Side-chain replacements in a minibinder against an ArsR-type protein

The target is a bacterial HTH arsR-type domain-containing protein.

Target sequence: MPLDIDEIIKALSHPVRRDMLRWLKEPEKYFVEQDHPFEIGVCAGKFDQRTGLSQSTVSVHLATLQRAGLVTSRRVGQWNFFKRNEETIQAFLDQLGDEL

Starting binder sequence: NPLTKAEALRRLRALRIRLENALDLPEEFDAVFQEMEATVVQATGVSPGEFGDAFLELSDVSDLPIVPLAANFFEDVVEENA

Backbone model:
Amino acid sequence: MPLDIDEIIKALSHPVRRDMLRWLKEPEKYFVEQDHPFEIGVCAGKFDQRTGLSQSTVSVHLATLQRAGLVTSRRVGQWNFFKRNEETIQAFLDQLGDEL
Amino acid sequence: NPLTKAEALRRLRALRIRLENALDLPEEFDAVFQEMEATVVQATGVSPGEFGDAFLELSDVSDLPIVPLAANFFEDVVEENA
């Protein structure tokens, strides 16, 4: 499965984007409870609260991760919920392990 | 609302230059984006929550790179609402 390794490396270059991926491993630990179960993902607004960053800054980071394939989103009503893309993350780690 | 449309657009254009020069400077990048958001709010009164969700929807359908897309988005909000 071909990956855009350069896009993924660029997406991982910002510490807050790495933090977002780590927090999404254990959303109940890191995020304030939301109206929908964390199994559908974490609402974009919860990242604002966690990071203290502006809503537009959080959205740029989530979009950057999504375009690299590292997260997926699901729209429910007017809100976007984000989950880790475990298939892509694992494929990236496997490819780095084979090549480095 | 203390900013005119013209002043807000001038500030956003200067901030876009700073943003493009901060791609490898995470703290400056975040600070510049937050300043751009504040500029839009100051000029328009549009809710910060509406920016984030609207931008996410736009990024799903656009082929532009994230930075130019976000900068154009901020200018469009000011053009339409200030």
């Amino acid at each position: 499965m071909p990956l855009d390794i350069d896009e993924i490396i660029k997406a991982l270059s910002h510490p807050v984007r790495r933090d977002m991926l780590r927090w999404l491993k254990e959303p109940e630990k890191y995020f304030v409870e939301q109206d929908h179960p964390f199994e559908i993902g974490v609402c974009a607004g919860k990242f604002d609260q966690r990071t203290g960053l502006s809503q537009s800054t959080v959205s740029v980071h989530l979009a950057t991760l999504q375009r690299a394939g590292l997260v997926t989103s699901r729209r429910v009503g007017q809100w976007n919920f984000f989950k880790r893309n475990e298939e892509t993350i694992q494929a990236f780690l496997d490819q780095l392990g084979d090549e480095l | 609302n203390p900013l005119t449309k013209a002043e807000a657009l001038r500030r956003l254009r200067a901030l876009r230059i700073r943003l493009e020069n901060a791609l490898d400077l995470p703290e400056e990048f975040d600070a510049v984006f937050q300043e751009m958001e504040a500029t839009v709010v100051q000029a328009t009164g549009v809710s910060p929550g509406e920016f984030g969700d609207a931008f996410l929807e736009l990024s799903d359908v656009s082929d532009l790179p994230i930075v130019p897309l976000a900068a154009n988005f901020f200018e469009d909000v000011v053009e339409e609402n200030a």

All structures and binding outcomes here are computed predictions, with no affinity measurements behind them.

For binding to the target, is the E37Q variant an upgrade or a downgrade from the starting binder?

Prediction: A downgrade. Binder Glu37, in helix 2, hydrogen-bonds to target Ser54. Glutamine has a similar shape but no charge, and the variant cannot be placed reliably on the target. The carboxylate may be the better acceptor for the serine hydroxyl. The starting binder remains the baseline, the best design so far, from which each variant is made.

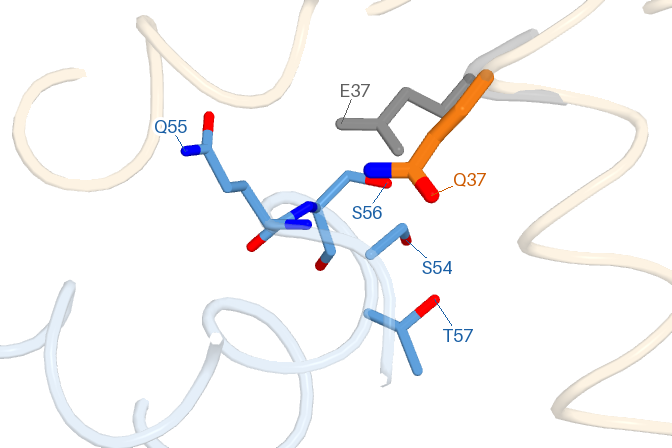
E37Q overlaid on the baseline pose near target Ser54, Gln55, Ser56 and Thr57, with the old side chain gray, the new one orange and target residues blue. These views use one predicted model apiece and draw its polar contacts as dashes; some don't hold up in repeat predictions, and the text doesn't count them.

Does E37Y leave the binder's affinity intact?

Prediction: No, the expected affinity drops. Tyrosine can also form hydrogen bonds, but its hydroxyl sits beyond a rigid ring and may not reach target Ser54 as glutamate does. No dependable binding arrangement emerges to test that idea, and Glu37 stays.

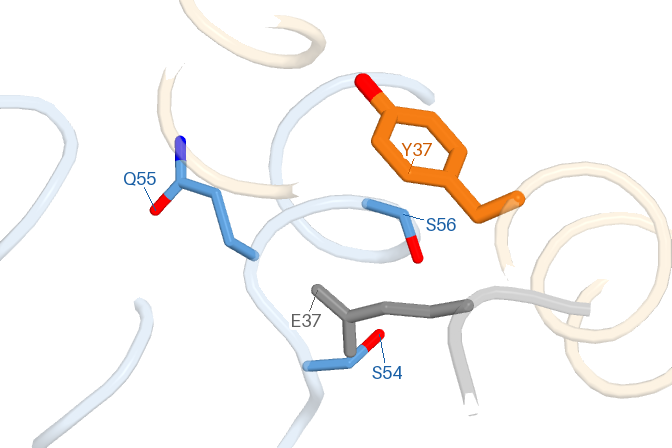
E37Y beside target Ser54, Gln55 and Ser56.

Can I make I66D without worrying about losing binding?

Prediction: No, binding likely drops. Binder Ile66, in helix 4, rests against target Val60, Ala63 and Arg67. Aspartate might seem a partner for the arginine, but the variant has no well-defined placement. A short, charged side chain probably suits the neighboring valine and alanine poorly.

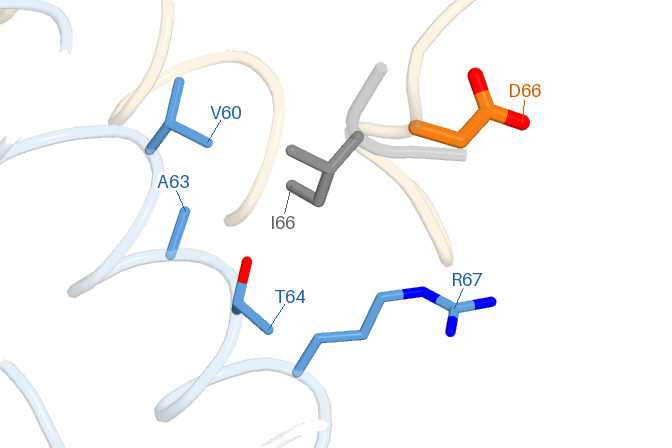
I66D with target Val60, Ala63, Thr64 and Arg67.

Following F55V, how does the binder compare with the baseline?

Prediction: It is expected to bind worse. The ring of binder Phe55, in helix 3, lies against target Ser59 and Val60. With valine, the geometry of the complex is uncertain. Valine is still hydrophobic, but it is probably too short to cover the same surface.

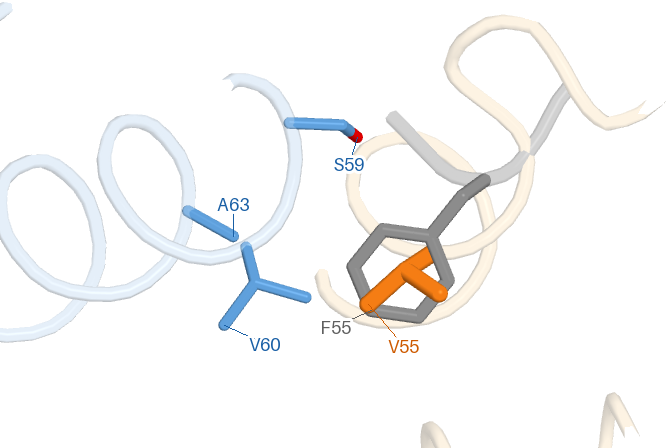
F55V near target Ser59, Val60 and Ala63.

Is the D30H variant predicted to bind the target more strongly?

Prediction: No, it appears to bind far more weakly. Binder Asp30, in helix 2, hydrogen-bonds to target His14 and His61 while touching Leu53 and Thr57. The variant yields no trustworthy complex. A compact carboxylate can accept hydrogen bonds from both histidines, an arrangement that a bulkier, mostly neutral ring probably cannot reproduce.

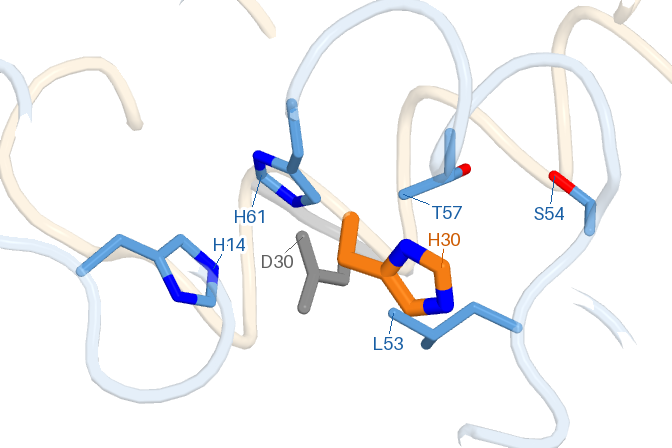
D30H overlaid on the baseline pose among target His14, Leu53, Ser54, Thr57 and His61.

Is binding up, down or flat after D60K?

Prediction: Up, by a large margin. Binder Asp60, in helix 3, has a hydrogen bond to target Gln66 and a salt bridge with target Arg75. Lysine trades these for a hydrogen bond to Asn80, on a target strand. Binder Glu57 also gains a hydrogen bond to that asparagine, and binder Phe51 meets target Ser56. The longer side chain may let helix 3 settle more favorably, outweighing the lost salt bridge. D60K joins the baseline.

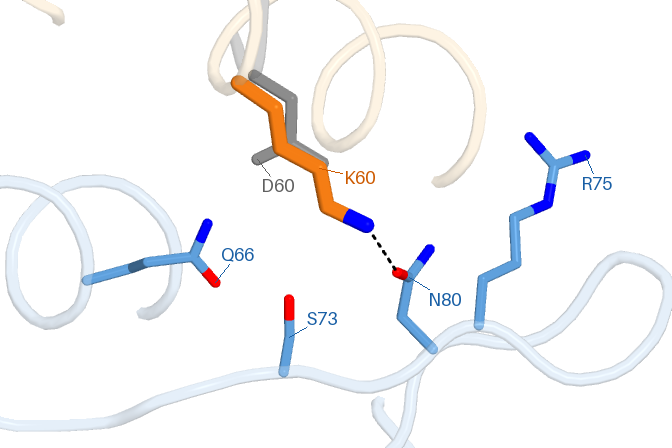
D60K with target Gln66, Ser73, Arg75 and Asn80.

Is F55Y an upgrade or a downgrade for binding?

Prediction: A large downgrade. Binder Tyr55 touches target Ser59 and Val60 just as phenylalanine does, and contacts appear between binder Phe33 and target Ser56 and between binder Ile66 and target Thr64. These contacts do not explain the loss. Burying the added hydroxyl may be costly; taken with F55V, this suggests a need for both bulk and nonpolar character.

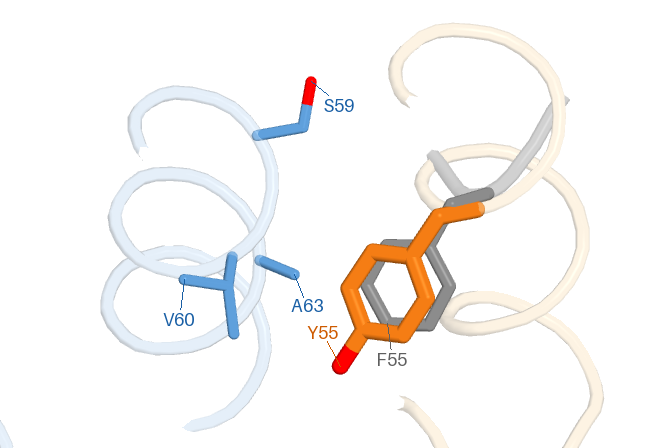
F55Y against target Ser59, Val60 and Ala63.

Does D30S/F55S/I66S leave affinity intact?

Prediction: No, the computed affinity falls steeply, and the binder finds no convincing position. Serine lacks the charge that binder Asp30 offers target His14 and His61, the ring that Phe55 lays on target Ser59 and Val60, and the bulk that Ile66 sets against target Ala63 and Arg67. Any of these losses could matter, and their shares cannot be separated.

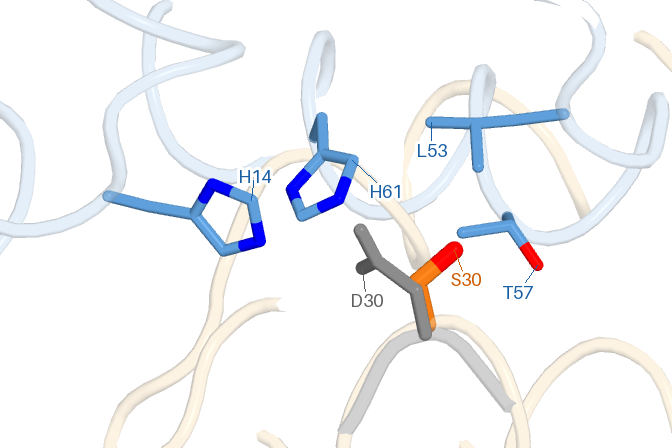
D30S overlaid on the baseline pose near target His14, Leu53, Thr57 and His61.

Can I introduce S62Y without losing binding?

Prediction: No, binding likely drops a great deal. Binder Ser62 lies in a loop and hydrogen-bonds through its backbone to target Arg67, as does the tyrosine. Elsewhere, binder Phe33 gains contact with target Ser56 while binder Asp30 loses contact with target Thr57. These small shifts leave the result unexplained, though the loop may accommodate a large ring poorly.

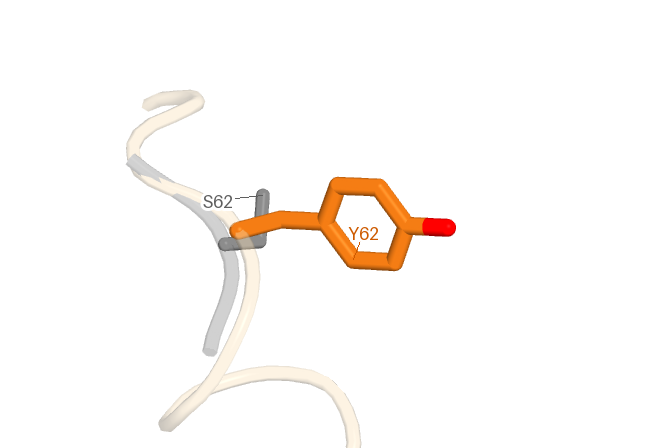
S62Y, with no target residue near enough to be drawn.

After P26N, how does binding compare with the baseline?

Prediction: It is expected to be much worse. Binder Pro26, in helix 2, nestles against target His14 and Pro15. Asparagine keeps the His14 contact and adds a hydrogen bond to the backbone of target Ser13, but loses Pro15. The new bond apparently cannot make up for proline's nonpolar fit or its rigidity.

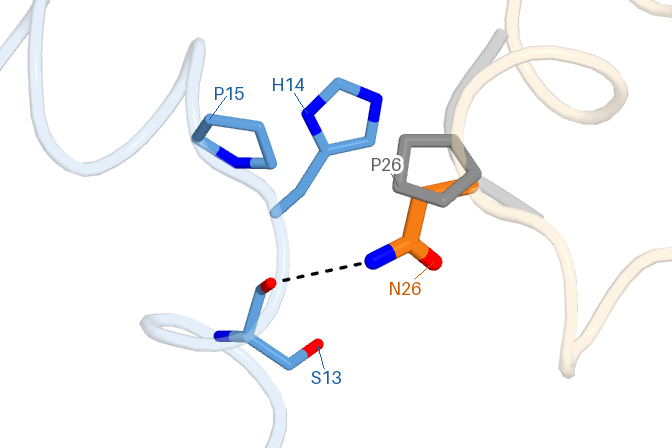
P26N beside target Ser13, His14 and Pro15.

Is the F29R variant predicted to bind more strongly?

Prediction: No, it appears to bind much more weakly. Binder Phe29, in helix 2, sits against target Val60 and His61, whereas the arginine variant has no reliable bound structure. A flexible, charged side chain is probably a poor substitute for a ring on this partly nonpolar patch.

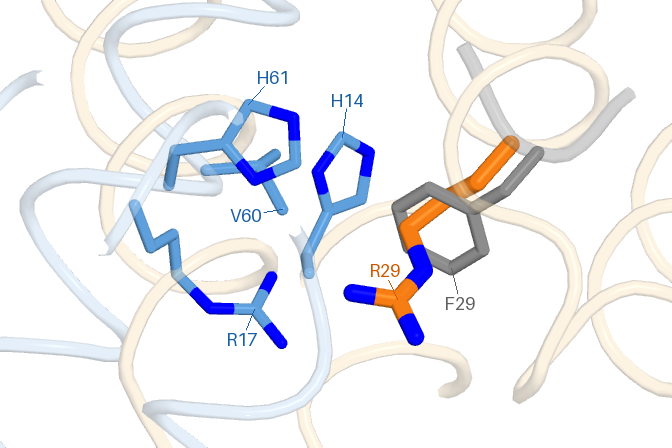
F29R overlaid on the baseline pose near target His14, Arg17, Val60 and His61.

Up, down or flat: where does binding go after F29Y?

Prediction: Up. The binder's ring keeps its contact with target His61 and now touches His14 instead of Val60. Binder Asp30 loses contact with target Thr57, and binder Phe55 with target Ser59. Tyrosine may preserve aromatic packing while better suiting the polar surroundings of the histidines, so the replacement that hurts at position 55 helps here. The baseline becomes F29Y/D60K.

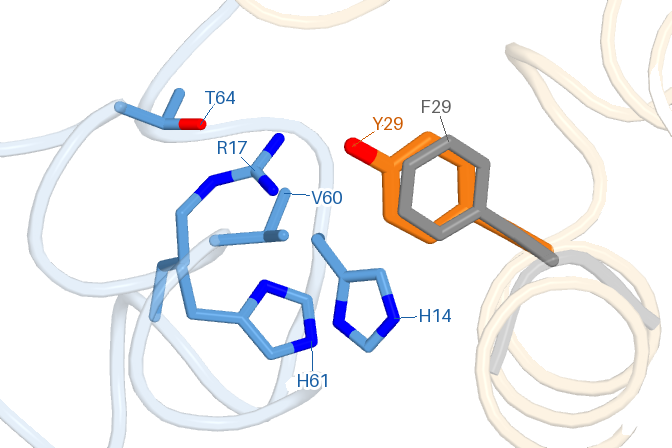
F29Y with target His14, Arg17, Val60, His61 and Thr64.

For target binding, is L23E/F33L/F51L an upgrade or a downgrade?

Prediction: An upgrade. In a binder loop, Leu23 has no lasting target contact, whereas Glu23 forms a salt bridge with target Lys10. Binder Leu33 retains phenylalanine's contacts with target Thr57 and Val60. Binder Leu51 only grazes target Ser56, where Phe51 rests against it, and binder Tyr29 loses contact with target His14. The salt bridge is a plausible contributor, but no replacement is tested alone. All three enter the baseline.

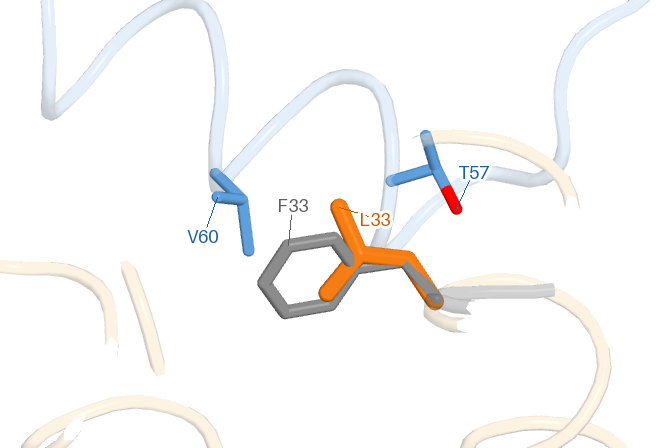
F33L against target Thr57 and Val60.

Does affinity stay intact with D63N/I66V/F74K?

Prediction: No, the modelled affinity drops sharply. In the baseline, binder loop residue Asp63 only brushes target Arg67, Ile66 lies against target Ala63, Thr64 and Arg67, and Phe74, in helix 4, meets target Ser56. How the variant would bind is unresolved. Trimming the isoleucine, exchanging a ring for a charge and removing an acid near an arginine could each contribute.

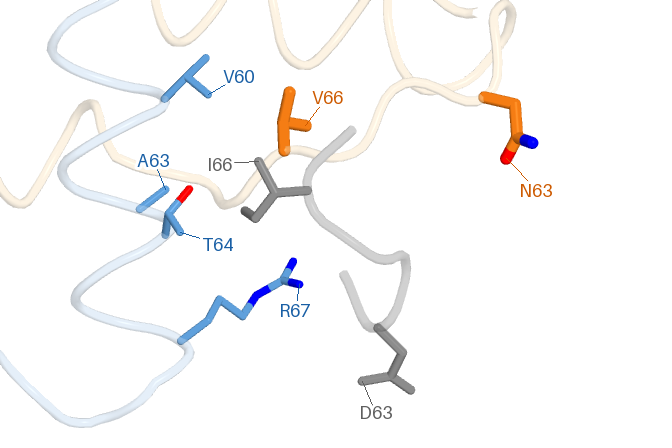
I66V and D63N overlaid on the baseline pose near target Val60, Ala63, Thr64 and Arg67.

Can I use Q42A/S59V/F74R without giving up binding?

Prediction: No, binding likely falls a long way. Binder Gln42, in helix 2, makes no persistent target contact, while binder Ser59, in helix 3, hydrogen-bonds through its backbone to target Arg67. The variant's own contacts cannot be assigned with confidence. Again a positive charge replaces the Phe74 ring beside target Ser56, which casts suspicion on that replacement without isolating it; valine could also disturb helix 3.

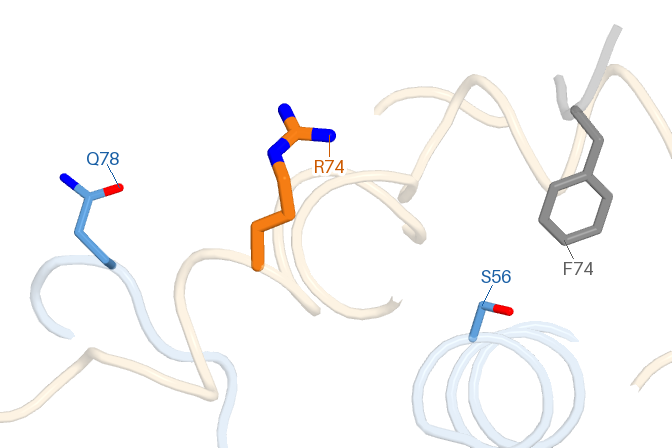
F74R overlaid on the baseline pose beside target Ser56 and Gln78.

Following Y29L/D30G/L69Y, how does the binder compare with the baseline?

Prediction: It is expected to bind far worse, with no credible orientation on the target. The replacements remove the binder's Tyr29 ring from target His61 and the Asp30 carboxylate from target His14 and His61. They also enlarge binder Leu69, in helix 4, which scarcely reaches target Arg67. Losing Asp30 is a reasonable suspect given D30H, but the effects are entangled.

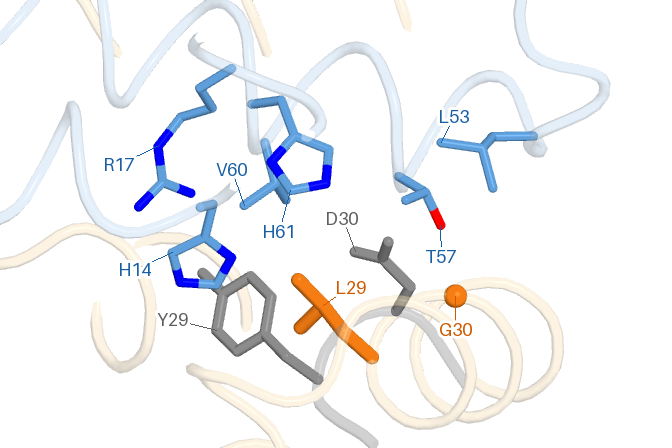
D30G and Y29L among target His14, Arg17, Leu53, Thr57, Val60 and His61.

The best design overall is L23E/F29Y/F33L/F51L/D60K. It is predicted to bind far better than the starting binder, and its interface is modelled with confidence.

Final sequence: NPLTKAEALRRLRALRIRLENAEDLPEEYDAVLQEMEATVVQATGVSPGELGDAFLELSKVSDLPIVPLAANFFEDVVEENA

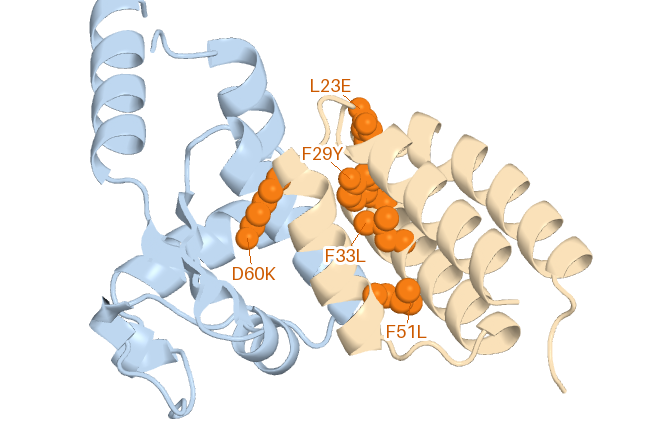
The whole final complex, with the target pale blue, the binder pale orange and side chains that differ from the start as orange spheres.

Along binder helix 2, the predictions favor acidic hydrogen-bond acceptors: Asp30 for target His14 and His61, and Glu37 for target Ser54 and Ser56. They also favor Pro26 against target His14 and Pro15, and an aromatic ring at position 29, preferably tyrosine, against target His61. Leucine at 33 and 51 and a Glu23 paired with target Lys10 are supported only as a group.

In binder helices 3 and 4, the predictions favor substantial nonpolar side chains, with Phe55 on target Val60 and Ala63, and Ile66 on target Ala63, Thr64 and Arg67. Lysine is preferred to aspartate at binder position 60, where it reaches target Asn80 while binder Glu57 pairs with target Arg75. The backbones of binder Ser59, Ser62 and Leu64 hold target Arg67.

The predictions argue against replacing the acids at binder positions 30 and 37, shrinking Phe55 or giving it a hydroxyl, and placing asparagine at 26, arginine at 29, aspartate at 66 or a bulky ring at 62. A positive charge at 74 is also suspect, though it is tested only alongside other replacements.